User: The target is orotate phosphoribosyltransferase from Streptococcus, possibly just one domain of it, and the binder is a nanobody.

Target sequence: MVKGQKMVVIEDLISTGGSVLEAVAAAEREGADVLGVVAIFTYELPKADANFEASGVRLETLSNYSELIKVAKVQGYIDADGLELLKKFKANQETWQD

Starting nanobody: QVKLEESGGGLVQAGGSLRLSCAASERPSSNYLDAWFRQAPGAEREFVAVINWGNGNTYYADSVKGRFTISRDNAKVTVYLQMNNLKREDTAVYFCAVKELGGDVLDASEYLYWGQGTQVTVSS

In silico complex, binder last:
Amino acid sequence: MVKGQKMVVIEDLISTGGSVLEAVAAAEREGADVLGVVAIFTYELPKADANFEASGVRLETLSNYSELIKVAKVQGYIDADGLELLKKFKANQETWQD
Amino acid sequence: QVKLEESGGGLVQAGGSLRLSCAASERPSSNYLDAWFRQAPGAEREFVAVINWGNGNTYYADSVKGRFTISRDNAKVTVYLQMNNLKREDTAVYFCAVKELGGDVLDASEYLYWGQGTQVTVSS
């Protein structure tokens, strides 16, 4: 029984957030007070925005897709054309739901 | 176990307003989400709006944002969809549905309980 215990759920990556939010729901059914989810990285997908916003579960991450591609350009892994392509790729992924 | 009954549909002129109700047979736990989906003839059900029963948080489809408002009345165990500035493309059967928290709130297949639907028809 974890009734009343405060918890933080730790993940490495957030794609849609569905699985981690199911884990949060399961913990809350057992009585835990889940303060939020902490992850290393999020892809910033629209489905994740919907899922976390509707749930009210706080998400904190160390990094995200937007920051990753920006740093990659500054460090020379990609050029300006590559940066625009990766932005367009993410935008197209947001329109391809499921 | 949970039964949902929609009401408030009907015929309305474009630009008009309508309020749908979804009454539930049992008060859901704080971990439940109540959503509205809609289905036009020949189309798949599409997400409209969702409200978190426990905390009142909401999320809206882009096509209805700013025009529709989802709300709840805990005492009546009822969820409402206020639809303003209705357009012809809003014509559909509107369904209310309930799921537990988790998974994909936009995915109709994850919703456990469904109402029978109420027709909304927007005329010119």

How does this design sit on the target?

Expert: Structures and binding effects here are all computed, not measured, and numbering is sequential along each chain, without an antibody scheme. The nanobody meets a mostly helical surface. In CDR2, N52, N55 and N57 hydrogen-bond to the backbone of target A54, S55 and E53 respectively, while Y59 rests on target A50 and E53. In CDR3, G103 makes a backbone hydrogen bond with target G18, D104 forms a salt bridge with target K47, and V105 and L106 lie against the helix around target A50.

User: Do G to E at position 102 and V to L at position 105, both in CDR3, reduce affinity?

Expert: No, predicted affinity stays about level. Glycine only grazes target G18, L21 and E22; glutamate presses against E22, bringing like charges together. Leucine keeps the backbone hydrogen bond to target N51 and trades contact with A50 for A54 and S55. The start remains the baseline.

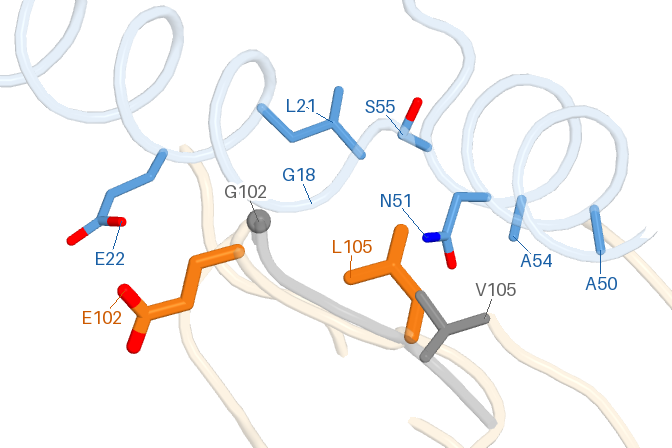
G to E at position 102 and V to L at position 105 near target E22 and N51, with old side chains gray, new ones orange and target residues blue. In every panel, a dashed line is a polar contact in that particular model; the description keeps to bonds found in a majority of the models.

User: Is N to R at position 55, in CDR2, likely to hurt the interaction?

Expert: No, it is predicted to help. Asparagine bonds to the backbone of target S55. The longer, positive arginine forms a salt bridge with target E28 and both bonds to and lies against G56, which may explain the gain. This becomes the baseline.

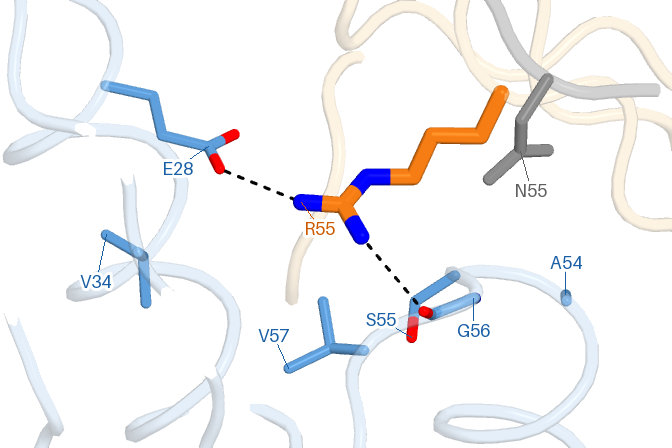
N to R at position 55, with target E28, S55 and G56.

User: Can I order L to V at position 101, in CDR3, without worrying about losing binding?

Expert: No, predicted binding drops. Leucine touches target L21, A25 and S55, while valine keeps only S55, probably being too short to cover that largely hydrophobic patch. Leucine stays.

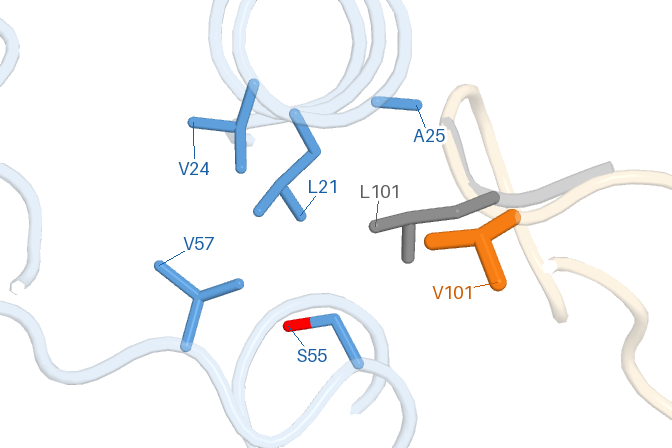
L to V at position 101, with target L21, A25 and S55.

User: Would G to N at position 102 tighten or loosen the grip?

Expert: Loosen it sharply, by prediction. Glycine sits lightly beside target G18, L21 and E22, but with asparagine no reliable pose emerges, so contacts cannot show why. The baseline stands.

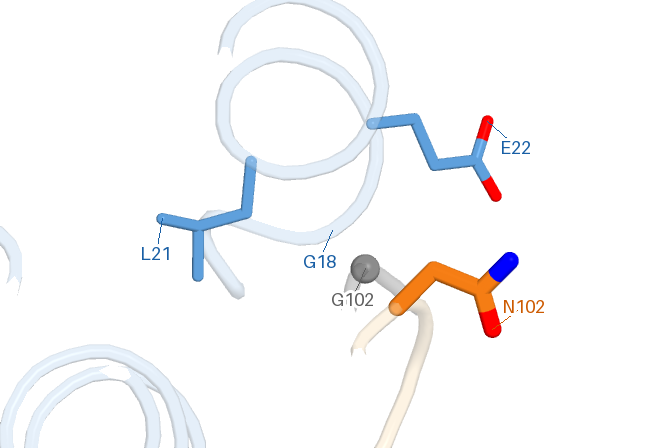
G to N at position 102, with target G18, L21 and E22.

User: What happens to binding with R to K at position 55?

Expert: Predicted binding stays about level. Lysine still lies against target G56 but loses the hydrogen bond there and the salt bridge to E28, so that bridge seems dispensable. Arginine is kept.

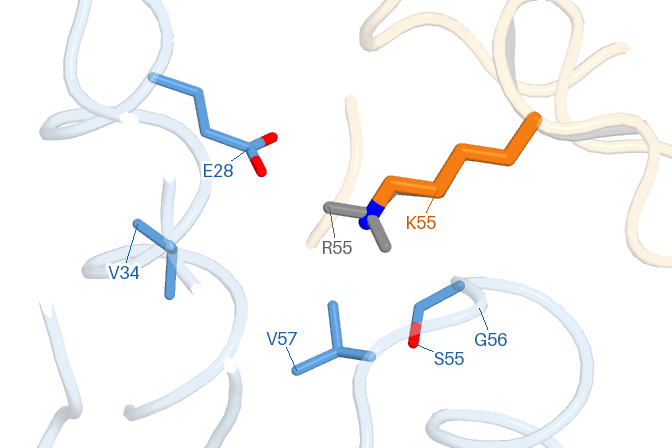
R to K at position 55, with target E28 and G56.

User: Does V to T at position 105 reduce affinity?

Expert: No, modelled affinity hardly changes. Valine nestles against target A50, N51 and A54. The similarly shaped threonine gives up that packing, keeps the backbone bond to N51 and adds another hydrogen bond to it, perhaps an even trade. Valine stays.

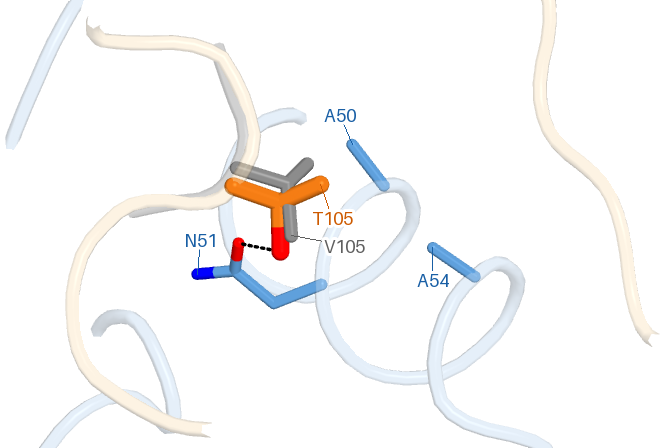
V to T at position 105, with target A50, N51 and A54.

User: Are N to A at position 57 and Y to L at position 59, both in CDR2, likely to hurt?

Expert: No, together they are predicted to help. Asparagine lies on target G56, whereas alanine only brushes the stretch from E53 to G56. Leucine covers target A50, E53 and A54 as tyrosine does, and binder R55 gains contact with target V57. Smaller side chains may let the loop settle better, though neither mutation can be credited alone. Both enter the baseline.

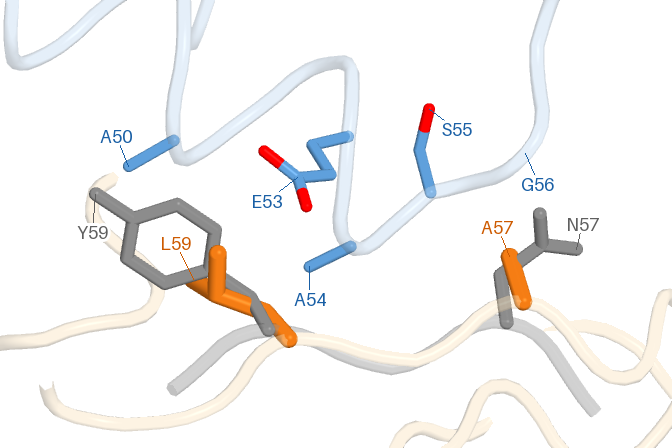
N to A at position 57 and Y to L at position 59, with target A50, E53, A54 and G56.

User: Can I order G to I at position 102 without losing binding?

Expert: No, predicted binding falls steeply. Isoleucine presses on target E22, which glycine only skims, while binder E100 loses target A25 and binder L101 loses target L21 and V24. This side chain may displace its neighbours, although bulk alone is no explanation, since glutamate is tolerated in the earlier pair. Glycine stays.

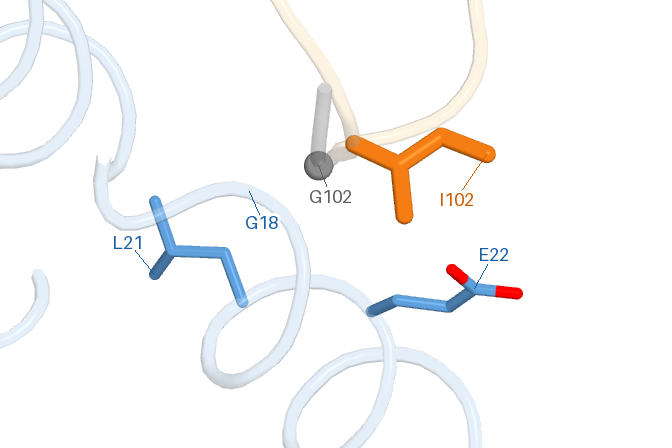
G to I at position 102, with target L21 and E22.

User: Would going back, R to N at position 55, tighten or loosen the grip?

Expert: Neither, the predictions suggest. Arginine now pairs with target E28, bonds to the backbone of target V34 and touches G56 and V57; asparagine just bonds to the S55 backbone. The contacts don't explain the tie, but arginine's earlier advantage may depend on its neighbours. The baseline keeps it.

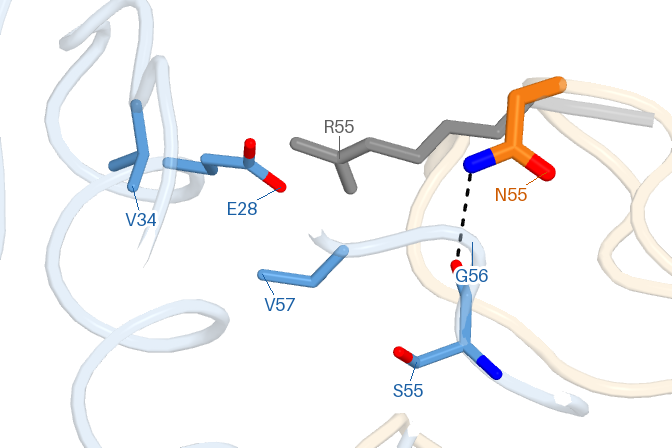
R to N at position 55, with target E28, V34 and S55.

User: What happens with V to L at position 105 alone?

Expert: Computed binding is about the same. Leucine keeps the backbone bond to target N51 and shifts its packing from A50 toward S55. Valine, threonine and leucine all preserve that bond, perhaps explaining the tolerance here. The baseline is unchanged.

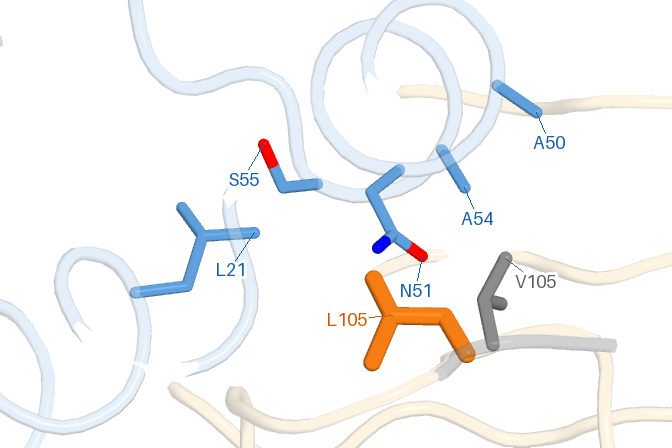
V to L at position 105, with target A50, N51 and S55.

User: Do L to I at position 33, in CDR1, and E to Y at position 100, in CDR3, reduce affinity?

Expert: Yes, predicted affinity falls. Either residue at 33 scarcely reaches target A54. Glutamate at 100 touches target A25 and forms a salt bridge with R29, while neutral tyrosine merely grazes R29. The lost charge pair is the likelier cause, though it isn't isolated. Neither mutation is kept.

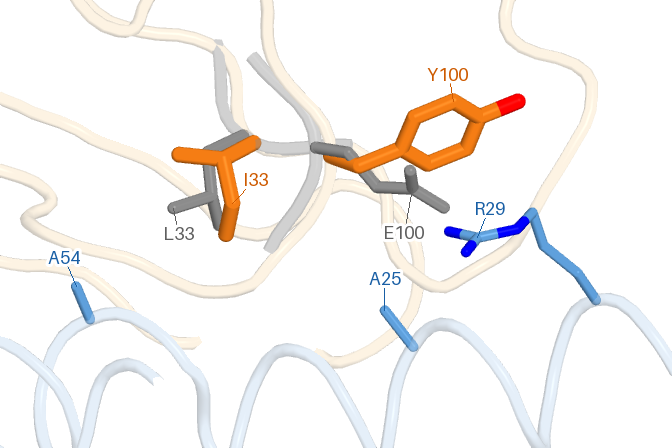
L to I at position 33 and E to Y at position 100, with target A25, R29 and A54.

User: Are R to N at position 55 and A to R at position 57 likely to hurt?

Expert: Yes, badly, according to the prediction. No dependable pose is found to compare with R55's hold on target E28. Since N55 alone is tolerated, suspicion falls on arginine at 57, possibly too large beside target E53 to G56, or on the combination. The baseline stands.

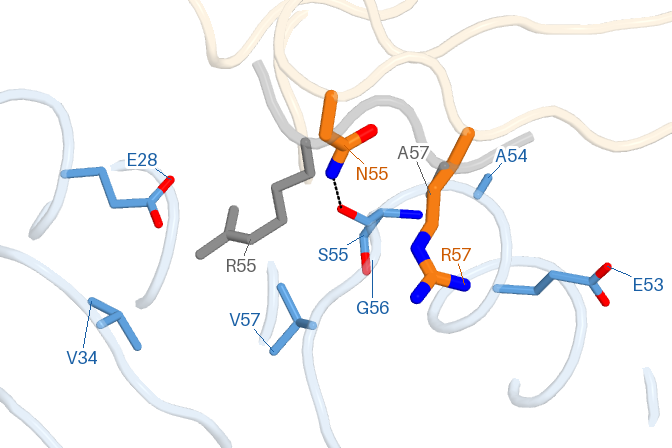
R to N at position 55 and A to R at position 57, with target E28 and E53 to G56.

User: Can I order N to Y at position 31 and D to V at position 34, both in CDR1, without losing binding?

Expert: Yes, binding is predicted to improve. Asparagine hydrogen-bonds to target E28, while tyrosine spreads across A25, E28 and R29, where a ring can lie along the nonpolar stems of the charged side chains. Neither residue at 34 steadily touches the target, but an indirect effect remains possible. Both join the baseline.

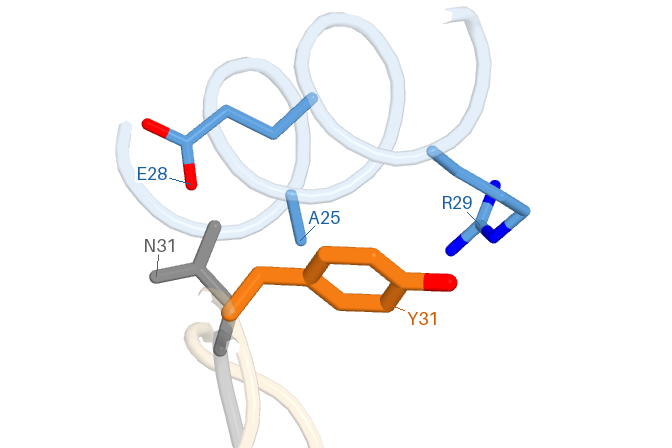
N to Y at position 31, with target A25, E28 and R29.

User: Would L to N at position 59 with D to E at position 104, in CDR3, tighten or loosen the grip?

Expert: Loosen it greatly, in the model. Leucine covers target A50, E53 and A54; polar asparagine bonds to the A50 backbone and packs only against A54. Glutamate keeps aspartate's charge but leaves target K47 to bond with T16 and N51. Either loss could be responsible, and both mutations are dropped.

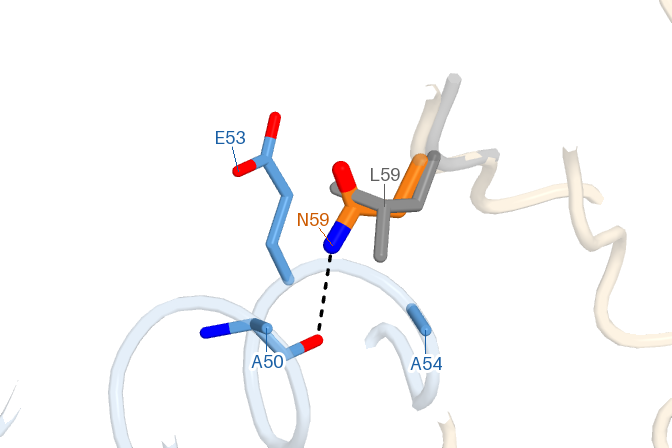
L to N at position 59, with target A50, E53 and A54.

User: What happens with G to Y at position 102 and D to T at position 104?

Expert: Predicted binding deteriorates severely. Tyrosine reaches far beyond glycine, touching target L21, A25, S55 and V57 and bonding to E28. Threonine makes a backbone bond to target N51 but loses the K47 salt bridge, and binder G103 loses its bond to target G18. The new contacts apparently cannot make up for a disturbed CDR3. The baseline stands.

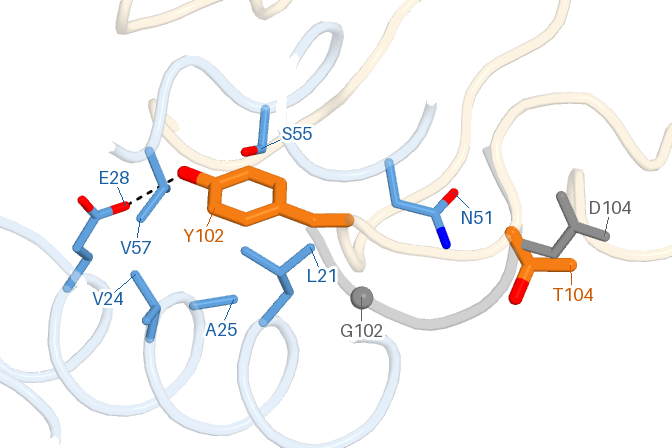
G to Y at position 102 and D to T at position 104, with target L21, E28 and N51.

User: Does N to Q at position 52, in CDR2, reduce affinity?

Expert: No, it raises predicted affinity. Asparagine touches target S55 and bonds to its backbone; the longer glutamine keeps the contact without the bond. The contacts don't account for the gain. This becomes the baseline.

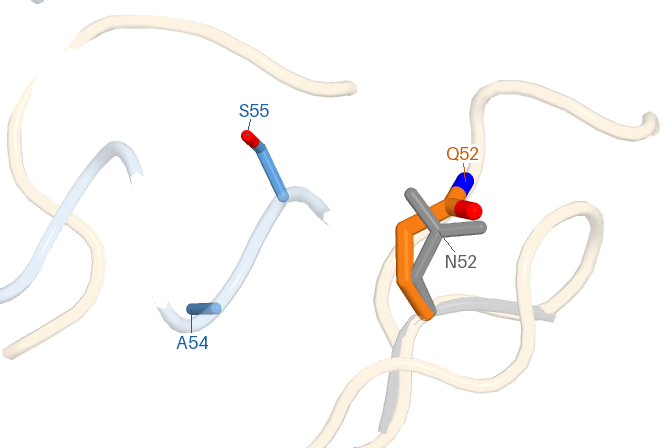
N to Q at position 52, with target A54 and S55.

User: Are R to Y at position 55 and T to V at position 58, in CDR2, likely to hurt?

Expert: Yes, a large loss is predicted. Tyrosine gives up arginine's bonds to target E28 and V34 and only skims the surface. Position 58 hardly meets target E53 either way. Because lysine and asparagine manage without the salt bridge, a poorly fitting ring or the loss of threonine is a likelier cause. Neither mutation is kept.

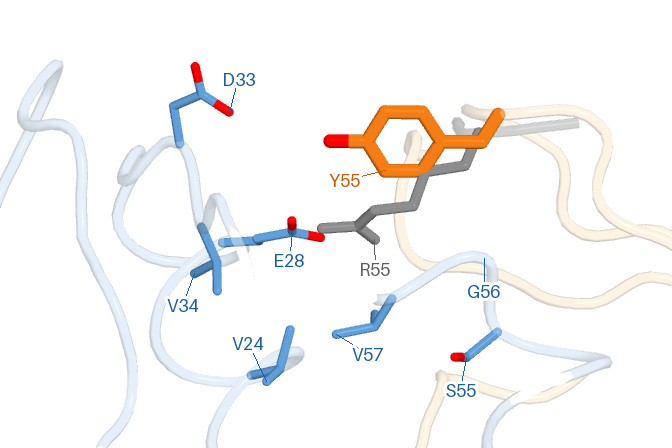
R to Y at position 55, with target E28, V34 and G56.

User: Which design is best overall?

Expert: The baseline carrying Y31, V34, Q52, R55, A57 and L59. It is predicted to bind far better than the start, with a confidently modelled interface.

Final sequence: QVKLEESGGGLVQAGGSLRLSCAASERPSSYYLVAWFRQAPGAEREFVAVIQWGRGATLYADSVKGRFTISRDNAKVTVYLQMNNLKREDTAVYFCAVKELGGDVLDASEYLYWGQGTQVTVSS

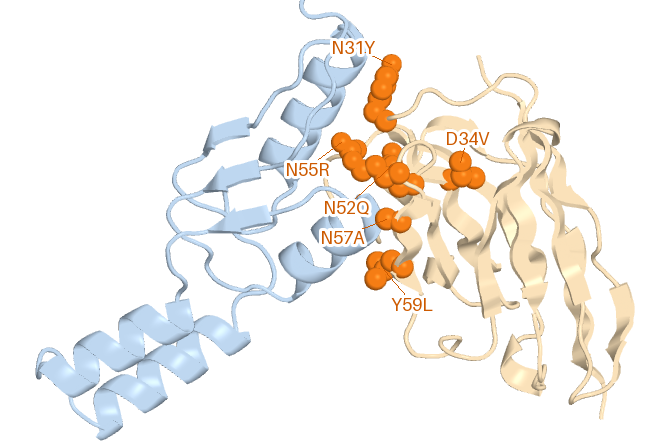
The whole final complex, with the target pale blue, the binder pale orange and side chains that differ from the start as orange spheres.

User: What does this target want from a binder?

Expert: The predictions favor keeping CDR3's charge pairs, binder E100 with target R29 and binder D104 with target K47, though both are only changed alongside other mutations. They favor leucine over valine at 101, glycine at 102, and G103's backbone bond to target G18. Position 105 accepts valine, leucine or threonine against target N51.

In CDR2, they favor glutamine at 52 and a small residue at 57 together with leucine at 59, over target A50 to A54. Arginine suits 55, near target E28, though lysine or asparagine can match it in some settings. In CDR1, they favor tyrosine at 31 over target A25, E28 and R29, paired with valine at 34.

They argue against asparagine or isoleucine at 102, and against the combinations that put tyrosine at 55, 100 or 102, arginine at 57 or asparagine at 59, or that replace D104.